Mutating an antibody against a transthyretin-like protein

The target was a transthyretin-like family protein from the nematode Pristionchus. Its binding site lay across several beta strands and adjoining loops, mixing aromatic and aliphatic side chains with polar ones.

Target sequence: MSALVSLLLLGTLLSATSGKQIRVEVRGNAACSLENKAGTWAMLELYLDKTQRGIVYFDGQYGAIELGGDFDIEEGKNVTPRVKVTHNCFSSKHEASFIITLDPTQETKEIKLPSLLDLKDLTHFSFTRV

Starting antibody Fv: VH: EVQLVESGGSVVQPGRALRLSCAASGIGSSSPLMYWVRQAPGKGLEWLGVIIGTGGTTYYADSVKGRFTISRDNSKNTLYLQMNSLRIEDTAVYYCAKPGLGRVAYGYGMDVWGQGTTVTVSS VL: QSVLTQPRSVSGSPGQSVTISCTGTSSNIGNYNAVSWYQQHPGKAPKFMIYDVSKRPSGVPDRFSGSKSGNTASLIISGLQAEDEADYYCSSYTDNYHIVFGGGTQLTVL

All complexes were modelled, and all binding outcomes were predicted from those models rather than measured. Binder residues carry H: or L: for the heavy or light chain, target residues have no prefix, and numbering is sequential along each chain.

In the starting design, the third heavy-chain loop paired its backbone with Ile55, Tyr57 and Asp59. H:Pro32 rested on Trp41, Met43 and Tyr57, H:Thr54 met Glu95, and L:Tyr97 reached Glu45. Each variant was built on and compared with the reference, the best design so far.

Under H:Thr54 to Ser with H:Tyr108 to Asp, predicted affinity moved downward. Serine still hydrogen-bonded to Glu95 but lost the packing against it and His94. Aspartate gave up tyrosine's hydrogen bond to Gln52 and only grazed Ile55, and the binder shifted. Either smaller side chain could have been responsible.

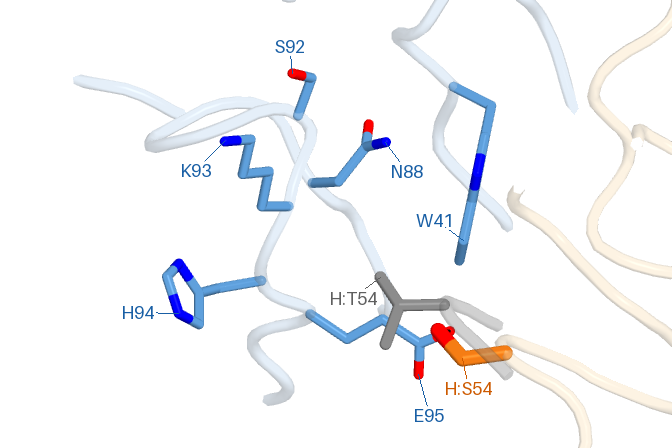
H:Thr54 to Ser near His94 and Glu95, with the old side chain gray, the new one orange and target residues blue. Each close-up shows one of several predicted models, with close polar atoms joined by dashes; the description keeps to bonds found in a majority of the models.

L:Tyr97 to Lys was expected to lower affinity. Tyrosine had both hydrogen-bonded to Glu45 and lain against it, whereas lysine formed a salt bridge. The charge pair apparently did not repay the loss of the ring.

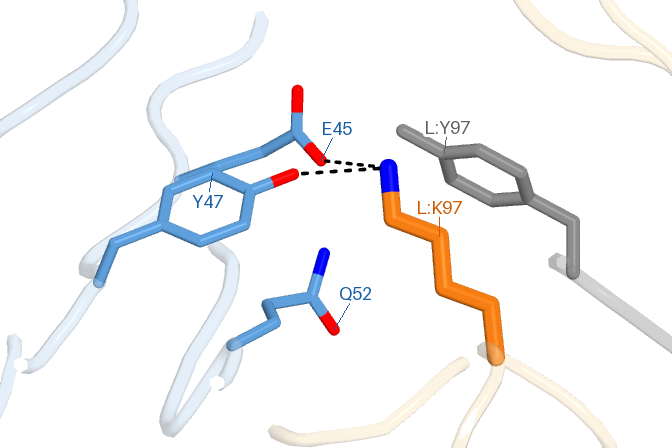
L:Tyr97 to Lys near Glu45, Tyr47 and Gln52.

The predicted effect of H:Pro32 to Leu was weaker binding. Leucine touched the same Trp41, Met43 and Tyr57, so its own contacts did not explain the result. Proline's rigid ring may have helped shape the loop, since nearby H:Ser30 lost contact with Gly39.

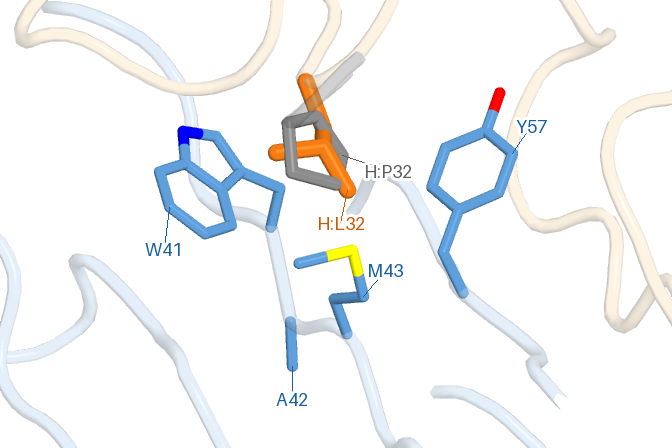
H:Pro32 to Leu near Trp41, Met43 and Tyr57.

When H:Pro32 to Leu was tried with H:Gly107 to Met, modelled binding dropped sharply. No reliable pose emerged. Glycine's backbone had bonded to Ile55 and Tyr57, and a long side chain there may have compounded the cost of replacing proline.

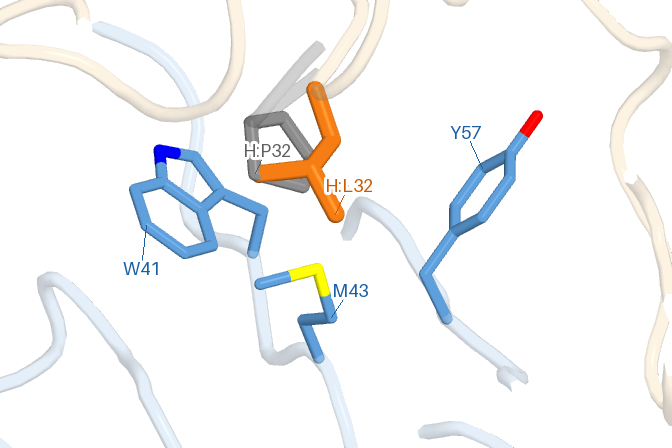
H:Pro32 to Leu with Trp41, Met43 and Tyr57.

H:Arg103 to Ser with L:Tyr97 to Arg was predicted to bind more loosely than the reference. Serine lost the hydrogen bonds to Asp59 and Gln61, the new arginine left Glu45 and merely brushed Tyr47 and Gln52, and the binder moved. A positive charge again seemed a poor substitute for the tyrosine, although the two effects were not separated.

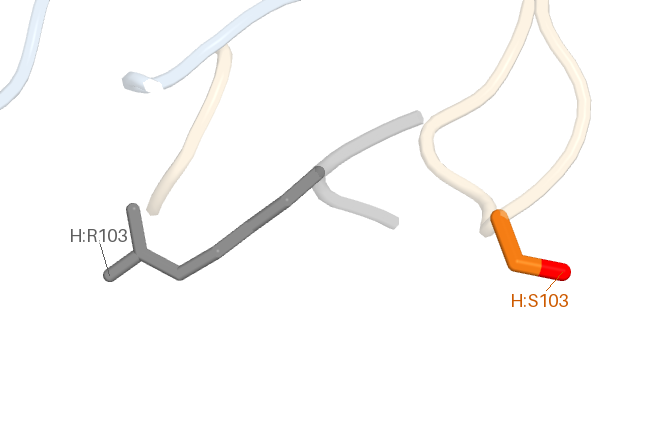
H:Arg103 to Ser, with the old binder laid onto the new pose.

Under H:Arg103 to Lys, computed affinity hardly moved, and the reference stayed. Lysine lay against Tyr62 instead of bonding to Asp59 and Gln61. Those bonds were perhaps dispensable, or offset by gains such as a hydrogen bond from H:Lys98 to Tyr57.

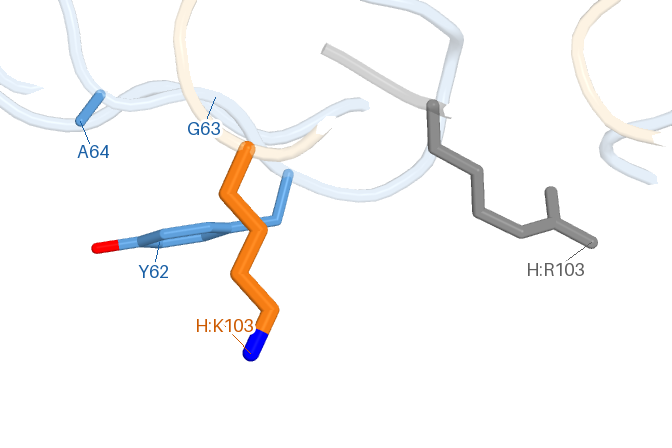
H:Arg103 to Lys near Tyr62, Gly63 and Ala64, with the old binder laid onto the new pose.

H:Tyr106 to Ser with H:Gly107 to Ile was expected to lower affinity. Serine kept neither tyrosine's contact with Val56 nor its bond to the Glu66 backbone. Isoleucine leaned on Ile55 and Tyr57 but lacked glycine's backbone bonds, suggesting that a branched side chain disturbed the strand pairing.

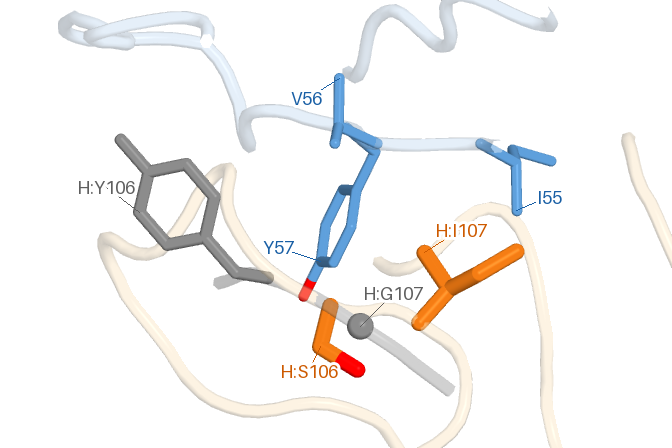
H:Tyr106 to Ser and H:Gly107 to Ile near Ile55, Val56 and Tyr57, with the old binder laid onto the new pose.

The modelled effect of H:Pro32 to Leu with L:Asn31 to Arg was weaker binding. Leucine now reached only Tyr57. Where asparagine had scarcely met Arg53, arginine pressed against it, possibly adding charge repulsion to an already unfavorable mutation.

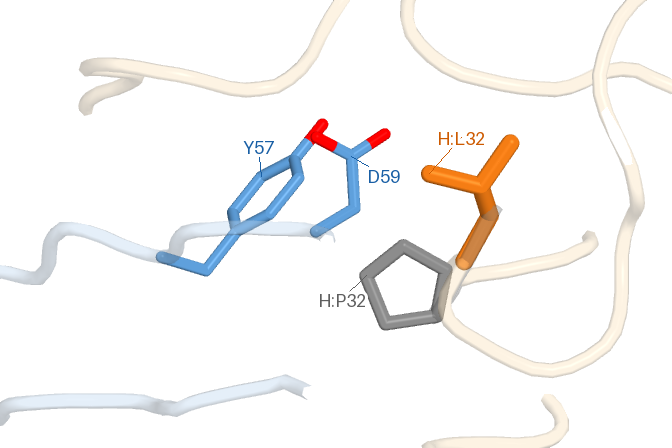
H:Pro32 to Leu near Tyr57 and Asp59, with the old binder laid onto the new pose.

When H:Thr54 to Tyr was tried, predicted binding dropped. Tyrosine retained the backbone bond and packing with Glu95 but lost His94. The compact threonine may have fitted this target loop better than a large ring.

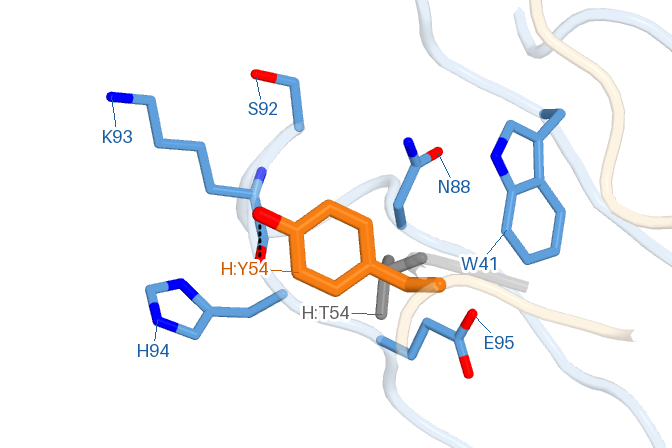
H:Thr54 to Tyr near Lys93, His94 and Glu95.

H:Gly53 to Ser with L:Tyr97 to Asp was predicted to bind far more loosely. The binder could not be placed with confidence. Glycine had only skimmed Trp41 and Glu95, while aspartate replaced a partner of Glu45 with a like charge, making repulsion a plausible but unproven cause.

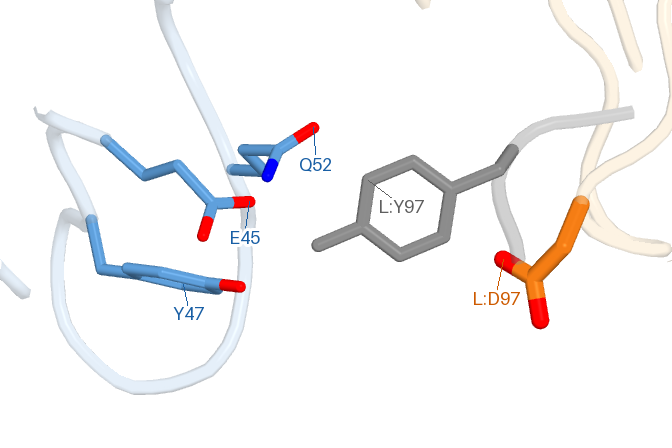
L:Tyr97 to Asp near Glu45, Tyr47 and Gln52, with the variant laid onto the earlier pose.

Under H:Tyr106 to Asn, predicted affinity moved upward, and this variant became the reference. Asparagine lost the bond to Glu66 and made only glancing contact with Ile55 and Val56, so the benefit was probably indirect. H:Ser31 now met Tyr57, and H:Leu33 moved from Tyr57 onto the hydrophobic Met43 and Ile55. The bond from H:Gly107 to Tyr57 vanished here, as in many poorer variants, so its loss alone was unlikely to explain them.

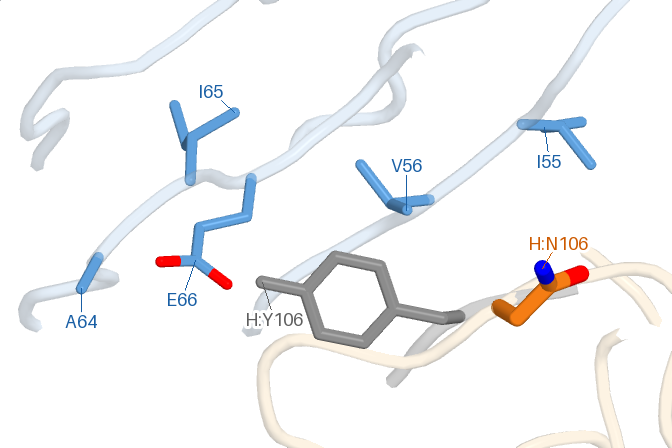
H:Tyr106 to Asn near Ile55, Val56 and Glu66.

L:Tyr93 to Glu with L:Tyr97 to Glu was expected to lower affinity greatly. No dependable complex was obtained. In the new reference, L:Tyr93 had lightly touched Gln52, and L:Tyr97 had bonded to Glu45 and Gln52. Exchanging both rings for acids near Glu45 probably combined lost contacts with repulsion.

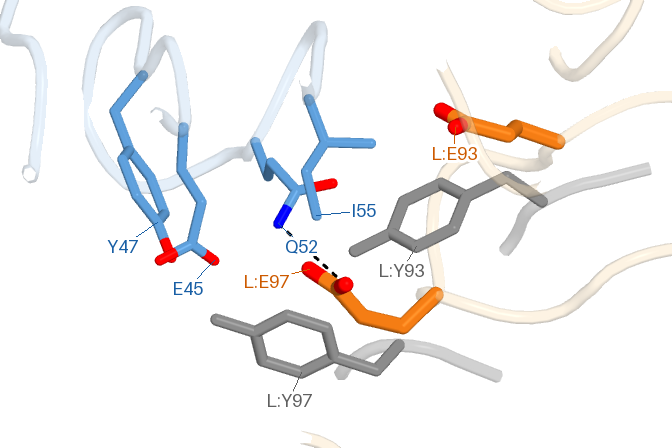
L:Tyr93 to Glu and L:Tyr97 to Glu near Glu45, Tyr47 and Gln52.

The computed effect of H:Thr54 to Ile with H:Tyr108 to Asn was weaker binding. Isoleucine added contacts with Trp41, Asn88 and His94 but lacked threonine's hydroxyl bond to Glu95. Asparagine kept only Ile55, whereas tyrosine had stretched along Arg53, Gly54 and Ile55 and bonded to Gln52. The extra packing apparently could not cover these losses.

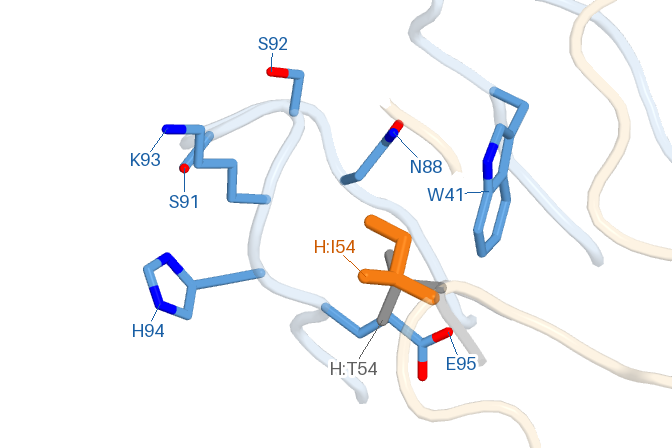
H:Thr54 to Ile near Trp41, Asn88, His94 and Glu95.

When H:Leu33 to Glu was tried with H:Ile52 to Ser, modelled binding fell steeply. The pose was too uncertain to interpret. Leucine had covered Met43 and Ile55, with isoleucine at the fringe of Met43, so polar replacements probably suited this hydrophobic patch poorly.

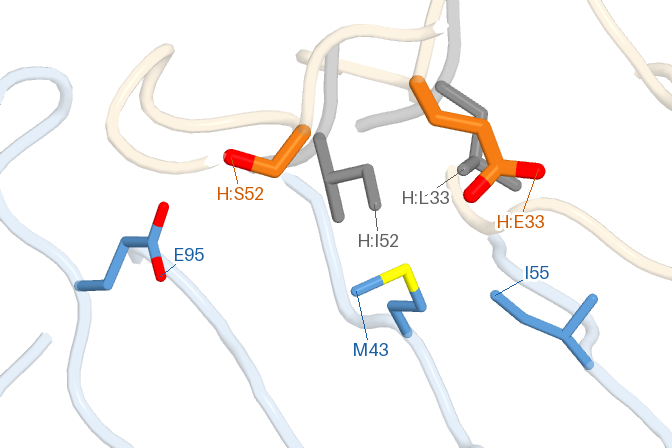
H:Leu33 to Glu and H:Ile52 to Ser near Met43, Ile55 and Glu95, with the variant laid onto the earlier pose.

H:Tyr108 to Asn alone was predicted to loosen binding. The short amide lost the hydrogen bonds to Gln52 and the Gly54 backbone and hardly reached Ile55, while L:Tyr97 also parted from Gln52. This isolated the value of the tyrosine, whose ring and hydroxyl seemed to supply both packing and reach.

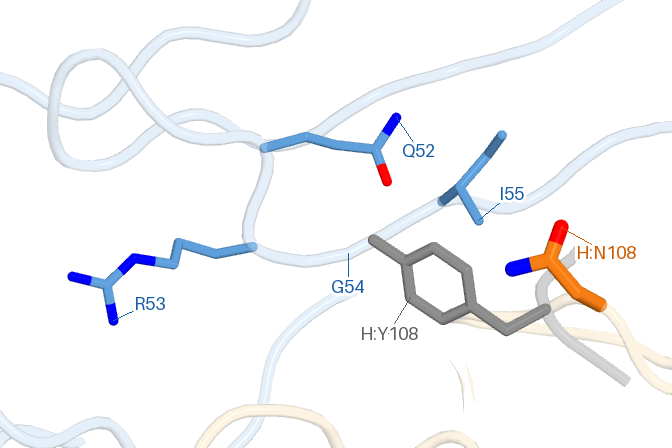
H:Tyr108 to Asn near Gln52, Arg53, Gly54 and Ile55.

Under H:Thr54 to Ser with H:Gly107 to Thr, computed affinity moved downward. Serine held Glu95 but lost Lys93, while the new threonine kept the backbone pairing with Ile55, bonded to it again and touched Val56. These contacts offered no clear explanation, though losing a methyl group or glycine's flexibility may have mattered.

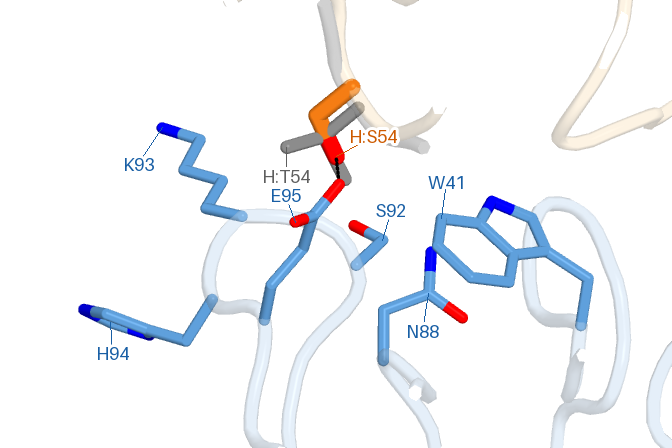
H:Thr54 to Ser near Lys93, His94 and Glu95.

H:Gly53 to Tyr with H:Arg103 to Tyr was expected to raise affinity, and both mutations were kept. Where glycine had made little contact, H:Tyr53 lay against Trp41, Met43, Thr86 and Glu95 and hydrogen-bonded to Glu45. Neighboring H:Thr54 also gained His94. Position H:103 had no lasting contact before or after, so filling the space at H:53 was the likelier cause, although neither mutation was tested alone.

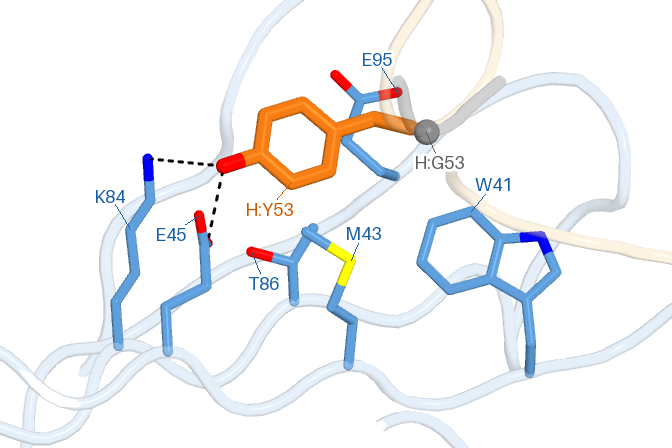
H:Gly53 to Tyr near Trp41, Met43, Glu45, Thr86 and Glu95.

The best design overall carried H:Gly53 to Tyr, H:Arg103 to Tyr and H:Tyr106 to Asn. Its predicted binding was far better than that of the starting design, with moderate confidence in the modelled interface.

Final sequence: VH: EVQLVESGGSVVQPGRALRLSCAASGIGSSSPLMYWVRQAPGKGLEWLGVIIYTGGTTYYADSVKGRFTISRDNSKNTLYLQMNSLRIEDTAVYYCAKPGLGYVANGYGMDVWGQGTTVTVSS VL: QSVLTQPRSVSGSPGQSVTISCTGTSSNIGNYNAVSWYQQHPGKAPKFMIYDVSKRPSGVPDRFSGSKSGNTASLIISGLQAEDEADYYCSSYTDNYHIVFGGGTQLTVL

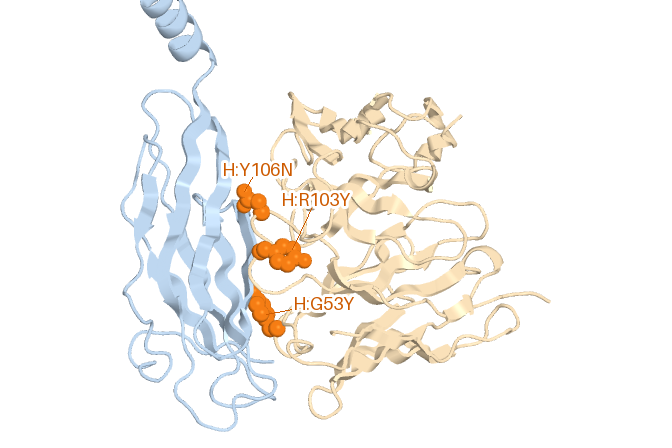
The final complex, with the target pale blue, the binder pale orange and side chains that differ from the start as orange spheres.

The predictions favored a binder that covered the hydrophobic surface of Trp41, Met43, Ile55 and Tyr57 while offering neutral hydrogen-bond partners to Glu45, Gln52 and Glu95. Tyrosines at H:53, H:108 and L:97 combined packing with hydrogen bonding, supported by proline at H:32 and threonine at H:54. Paired mutations suggested, less firmly, keeping a hydrophobic residue at H:33 and glycine at H:107. Asparagine was preferred to tyrosine at H:106, and H:103 appeared tolerant. The changes to avoid were charges of either sign at L:97, acid against the hydrophobic patch, short polar residues at H:108 and, more tentatively, positive charge beside Arg53.